The target, a bacterial lipid/polyisoprenoid-binding YceI-like domain-containing protein: MNVRLLLAALCCAGASPLAAAADWRMDAAASKLEFVASFERAPAPGVFREFQAQVRLDPADLAASRIEVDIAVTSADMGHADVNRAIRGPEWFDFARFPQAAFRSAELRPVPMTAADGGASRYLARGTLDLKGVQQAVEVPFTWRETADAATMEGELTLQRGSFGIGLGEWAATRVIGPEVRVKFKLRLNKAS

The starting design, a 63-residue minibinder: SNMSAAEQLADIRDEYDNDPDYTVDDALDAIEDLKDEKGLSDDTYEALVYFLKRLVDRQRKRR

The predicted pose of the binder on its target:
Amino acid sequence: MNVRLLLAALCCAGASPLAAAADWRMDAAASKLEFVASFERAPAPGVFREFQAQVRLDPADLAASRIEVDIAVTSADMGHADVNRAIRGPEWFDFARFPQAAFRSAELRPVPMTAADGGASRYLARGTLDLKGVQQAVEVPFTWRETADAATMEGELTLQRGSFGIGLGEWAATRVIGPEVRVKFKLRLNKAS
Amino acid sequence: SNMSAAEQLADIRDEYDNDPDYTVDDALDAIEDLKDEKGLSDDTYEALVYFLKRLVDRQRKRR
Repeated sequence: MNVRLLLAALCCAGASPLAAAADWRMDAAASKLEFVASFERAPAPGVFREFQAQVRLDPADLAASRIEVDIAVTSADMGHADVNRAIRGPEWFDFARFPQAAFRSAELRPVPMTAADGGASRYLARGTLDLKGVQQAVEVPFTWRETADAATMEGELTLQRGSFGIGLGEWAATRVIGPEVRVKFKLRLNKAS
Repeated sequence: SNMSAAEQLADIRDEYDNDPDYTVDDALDAIEDLKDEKGLSDDTYEALVYFLKRLVDRQRKRR
């Protein structure tokens, strides 16, 4: 058998497994999870400074794919000490009782790419967000772009703060603190296995 | 009246926006009165003051 034929076969076999299923772990230093609420119709932005994501993505078997995100809600930072102290309270995030939030995907579906996606794959993740002790079904659209051993996952979704009991009592009316919170993410992930 | 804090804040904003004689200091005084009336925590009060001042700064940048 020809040495060149052996090398060609090995190269082809090596390329195929790298394009299939992989486990990915987030690089926290290169990743961001941001949110934008509104106050008097002006943007009130914040970030979660501590969160992690694990992704198993098998493009040939999305039923075996999953996304798991864990968020330290106590790491929320809205850019000002007085605001950061206020959001700890029971009417807002209630850090004492609910220091963590979690997303767990139940289903991933492919979404058709457009020219604007620049060759990124598109998916829709349906799953459960556990925030402030409330579980809600959410849909998370995202793009997925791979290099050899790294990936970028980007997307955004809109949440209703009232569905999670965020802004209770005197703040339930939405004239000052808007009802919608836009969540934006850009995650850098590395292959874990 | 039994208006919520959010409803009273909206009225303070409307007064500030619509009455040229209504100052930032008038709005801050009204927020302090709201704190006392509703028993808002010190942390909530300070956050409201911050957001009001930020809104004033944004309006000045647009002019």

The site combines strand residues around F39, a helical stretch carrying V83, R85 and A86, and several loops. It offers hydrophobic side chains, including F39, V83, W171 and V176, alongside charged ones such as E40, E170 and R175. The binder meets it mainly with helices 1 and 3. All structures and binding effects here are computed rather than measured. Each variant builds on the running best, initially the starting design.

With D11F/R54I in place, the target is predicted to be engaged less well than by the starting design. In helix 1, D11 forms a salt bridge with target R175, while R54 in helix 3 hydrogen-bonds to the backbone of target P43. Neither hydrophobic replacement can make those bonds, which may explain the loss, though the variant cannot be placed reliably on the target.

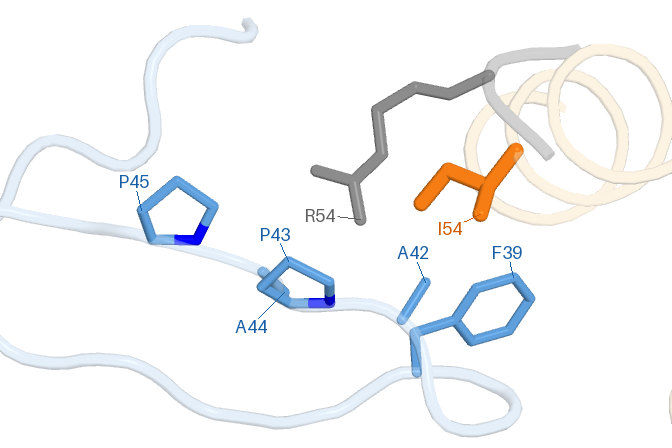
R54I near target P43 and A44, with the old side chain gray, the new one orange and target residues blue. Throughout, dashed lines are the polar contacts of just the one model drawn; some don't hold up in repeat predictions, and the text doesn't count them.

The predicted affinity of A47L/K53Y comes out far ahead. In helix 3, A47 touches only target V83, whereas leucine also reaches A86, W92 and W171. Position 53 has no steady contact before or after. Better filling of a hydrophobic pocket is the likely reason, even with some helix 1 packing lost, but neither edit is tested alone. Both carry forward in the new running best.

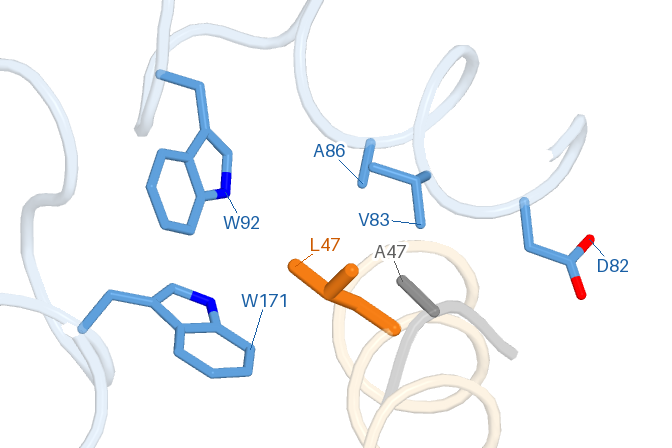
A47L among target V83, A86, W92 and W171.

A6P/A10V is expected to leave the binder holding the target much more tightly. In helix 1, proline gives up the backbone hydrogen bond from A6 to target E170, but packs against that residue and still meets W171 and V176. Valine rests against target E40 and V176, which A10 only grazes. Binder T44 also gains a hydrogen bond to target W171. Closer packing may be responsible, perhaps helped by proline stiffening the start of the helix. The pair joins the running best.

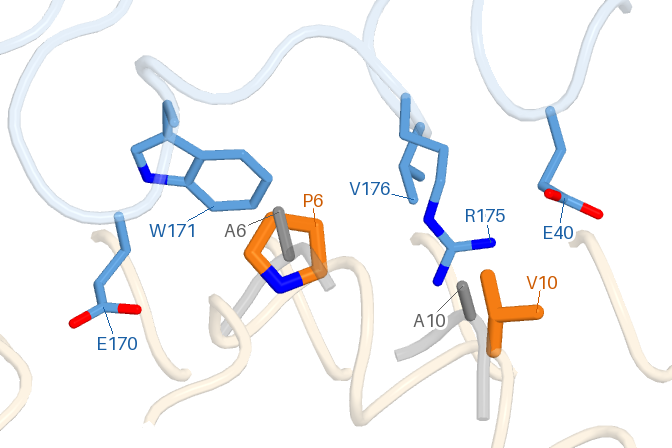
A6P/A10V beside target E40, E170, W171 and V176.

In this binder, V10R/R13N sharply reduces predicted binding. Arginine at position 10 still touches target E40 and V176, but puts a long, charged side chain where a compact hydrophobic one sat. Asparagine loses the salt bridge from R13 to target E40 and finds no steady partner. Either change could be costly, and contacts with target R175, E170 and E91 also slip elsewhere.

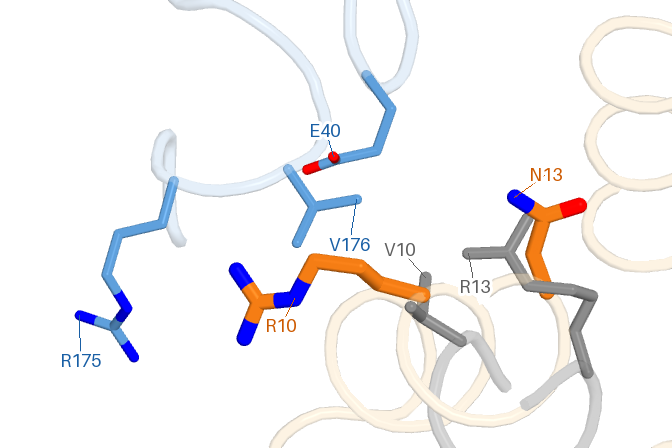
V10R/R13N with target E40, R175 and V176.

For K38I/Y50F, the prediction is a looser binder than the running best. K38 in helix 2 lies against target E170 and forms a salt bridge with it, while the shorter, uncharged isoleucine hardly reaches it. In helix 3, phenylalanine keeps the tyrosine's contacts with target H80 and V83 and adds D82. The lost charge pair looks the likelier cause.

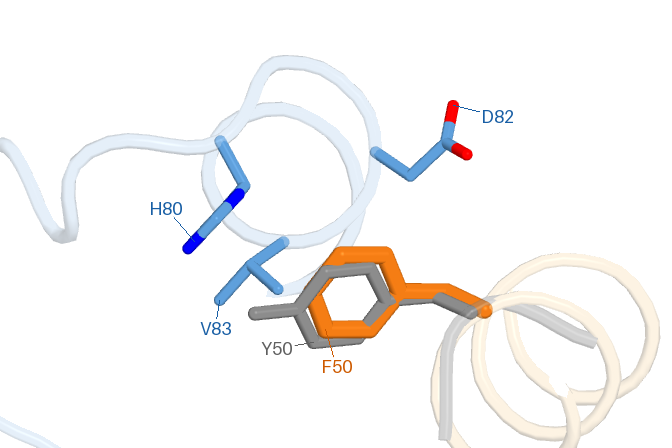
The Y50F edit of K38I/Y50F, with target H80, D82 and V83.

With Y50F alone, the modelled binder engages the target about as well as the running best does. Either ring sits on target H80 and V83, so the hydroxyl seems dispensable, and a new hydrogen bond from binder R54 to target H80 brings no clear gain. This points to K38I as the liability in the previous variant. Y50 stays.

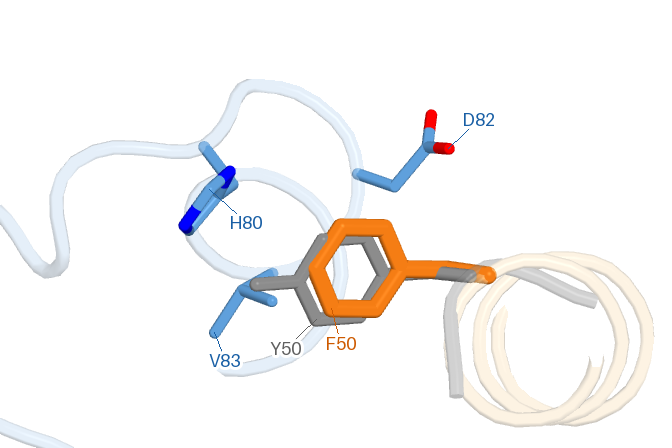
Y50F beside target H80, D82 and V83.

Set against the running best, the computed affinity of E7R/R13L falls far behind. Two salt bridges from helix 1 disappear, E7 to target R175 and R13 to target E40. The new arginine has no steady contact and may be repelled by R175, while the leucine merely brushes target F39. Matching the target's charges appears to matter here, though the two losses cannot be separated.

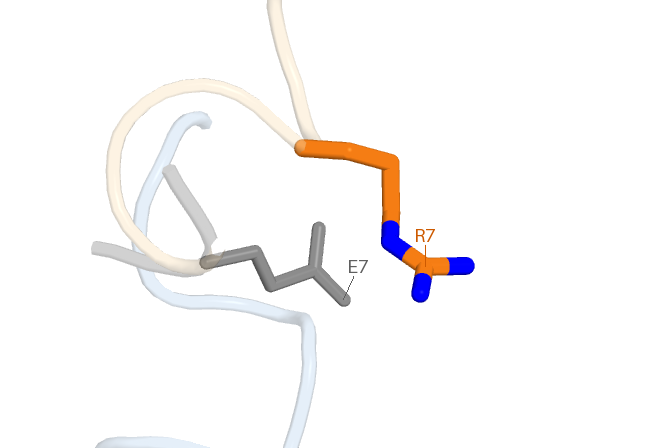
E7R with the old binder laid onto the new pose, and no target residue near enough to draw.

V10Y/L47W is predicted to leave the binder gripping much less tightly. V10 fits against target E40 and V176, and L47 nestles among target V83, A86, W92 and W171. Both positions grew in earlier successful variants, but large aromatic rings may exceed the available room. With no dependable model of this complex, crowding remains an inference.

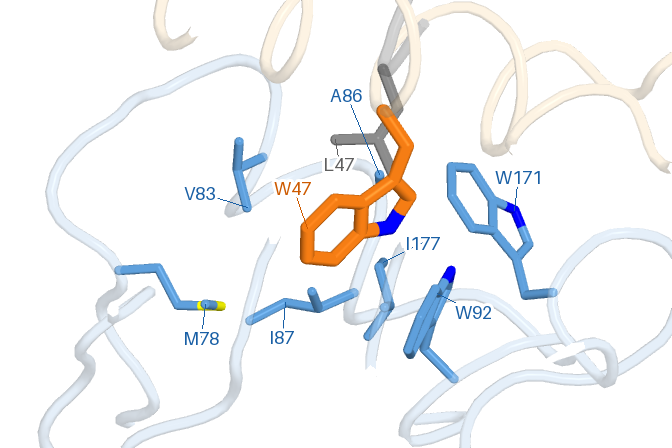
L47W among target V83, A86, W92 and W171.

L40K/L48I greatly reduces computed binding. Binder L40, in the loop before helix 3, leans on target E170, and binder L48 on target W171. Lysine could in principle pair with the glutamate, and isoleucine stays hydrophobic, although its branching near the backbone changes its shape and suits a helix less well. The variant's position on the target is too uncertain for contacts to explain the drop.

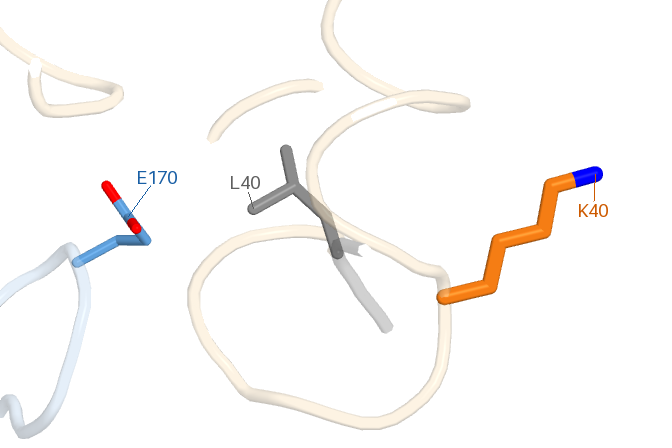
L40K near target E170, with the variant laid onto the earlier design's pose.

For E7Y/L48W, the expected outcome is a far looser binder. Tyrosine removes the charge that pairs E7 with target R175, and tryptophan adds considerable bulk where L48 meets target W171. Again no trustworthy bound arrangement emerges. Position 48 may be particular about shape, but both of its replacements so far come with another edit.

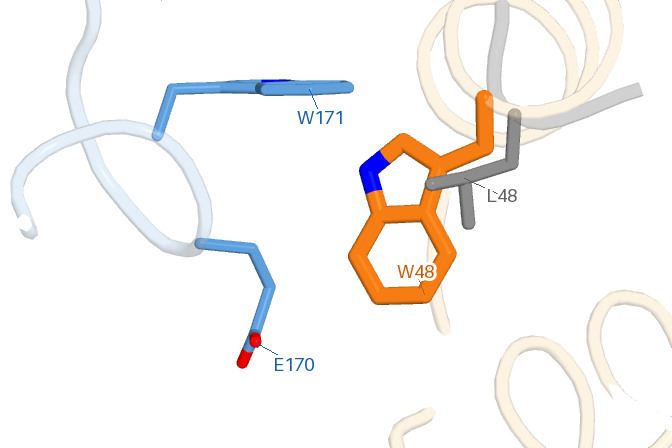
L48W beside target E170 and W171.

With F51Y/L55F in place, predicted engagement is worse than for the running best. In helix 3, F51 contacts target F39, W171 and I177, and tyrosine keeps only F39, perhaps because its hydroxyl suits these hydrophobic neighbours poorly. L55 touches target F39 and E40, whereas phenylalanine settles on neither. Binder V10 and L47 lose packing too, suggesting a wider shift in fit.

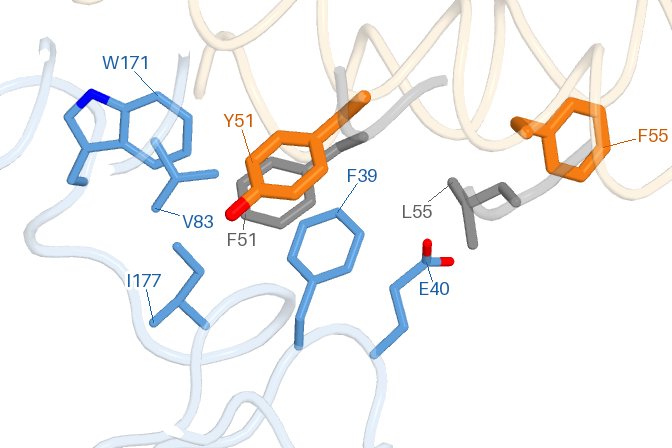
F51Y/L55F with target F39, E40, W171 and I177.

The modelled affinity of E7D/L40F comes out about even. Aspartate preserves the salt bridge to target R175 without glutamate's additional packing, and phenylalanine takes over the leucine's contact with target E170. Charge may therefore count for more than length at position 7, and loop position 40 seems to tolerate a larger hydrophobic group. Neither edit is kept.

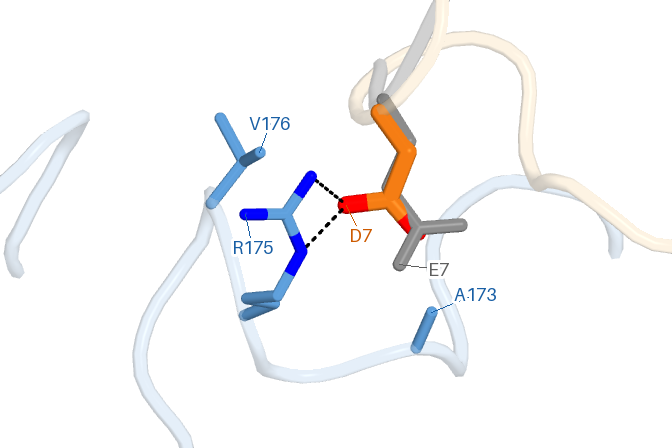
E7D near target A173, R175 and V176.

F51L is predicted to leave the binder holding the target more tightly. Leucine retains the packing against target F39 and W171 and gives up I177, so the contacts alone do not explain the gain. A smaller, more flexible side chain may simply fit more comfortably than either aromatic ring. This variant becomes the running best.

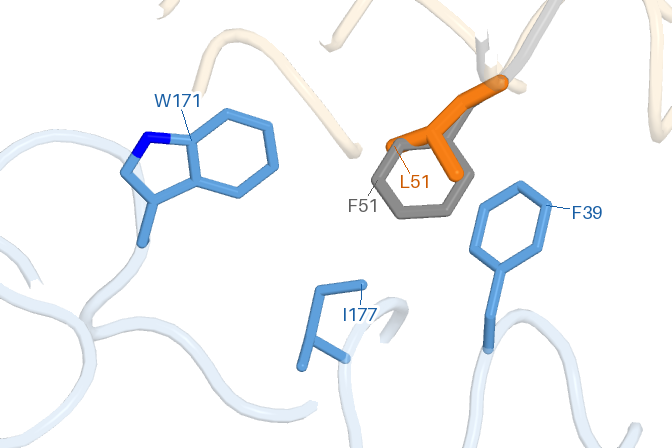
F51L beside target F39, W171 and I177.

In this binder, L48Q cuts predicted binding severely. Glutamine is close to leucine in size, but puts a polar amide where a hydrophobic side chain met target W171, and no reliable binding position is found. As a lone edit, it shows that the prediction is sensitive to position 48, probably through that packing.

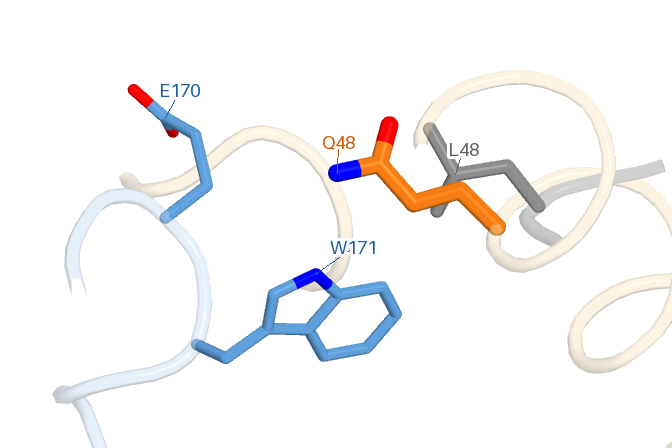
L48Q with target E170 and W171.

For Y50F/R58M, the prediction is a binder on par with the running best. Phenylalanine again covers target H80 and V83, here adding D82. Farther along helix 3, methionine trades the hydrogen bond from R58 to the backbone of target E40 for packing against target F39 and A42. The exchange appears roughly balanced, and the edits are not carried forward.

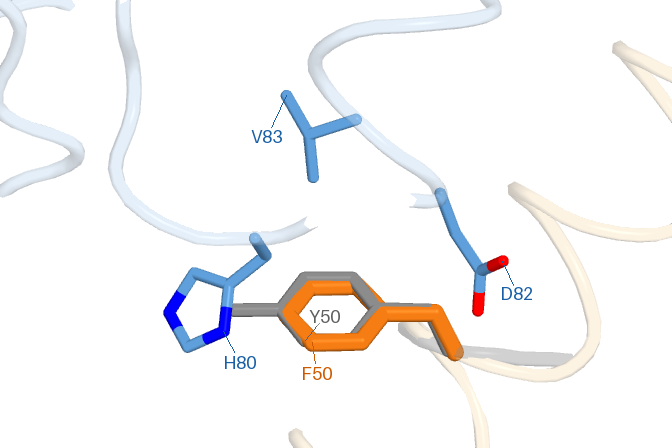
The Y50F edit of Y50F/R58M, with target H80, D82 and V83.

The best design overall carries A6P/A10V/A47L/F51L/K53Y and is predicted to bind far better than the start, with a confidently modelled interface: SNMSAPEQLVDIRDEYDNDPDYTVDDALDAIEDLKDEKGLSDDTYELLVYLLYRLVDRQRKRR

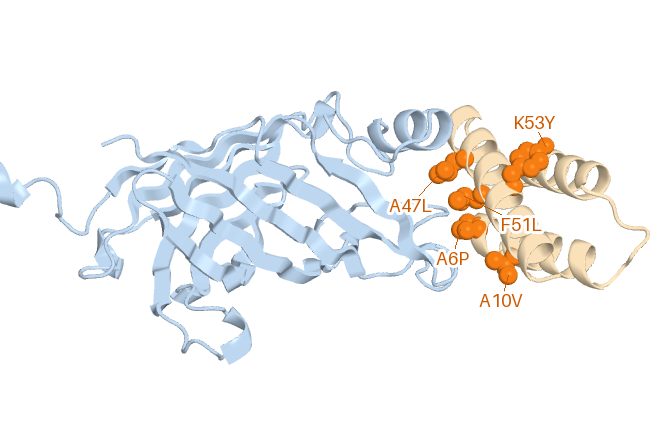
The final complex, with the target pale blue, the binder pale orange and side chains that differ from the start as orange spheres.

Against this target, the predictions favor medium-sized hydrophobic side chains on the surface formed by its F39, V83, A86 and W171. Leucine suits binder positions 47, 48 and 51, with single edits supporting the latter two. In helix 1, proline at 6 and valine at 10 are favored as a pair beside target V176. Around this core, the favored designs keep complementary charges: an acid at binder position 7 for target R175, arginine at 13 for target E40, and lysine at 38 for target E170. Binder T44 hydrogen-bonds to target E91 and W171, though its importance is untested.

There appears to be latitude for phenylalanine at binder positions 40 and 50 and for methionine at 58. The predictions argue against a polar residue at 48 and, on the evidence of paired edits, against breaking those salt bridges or putting bulky aromatics at 10, 47, 48 or 55.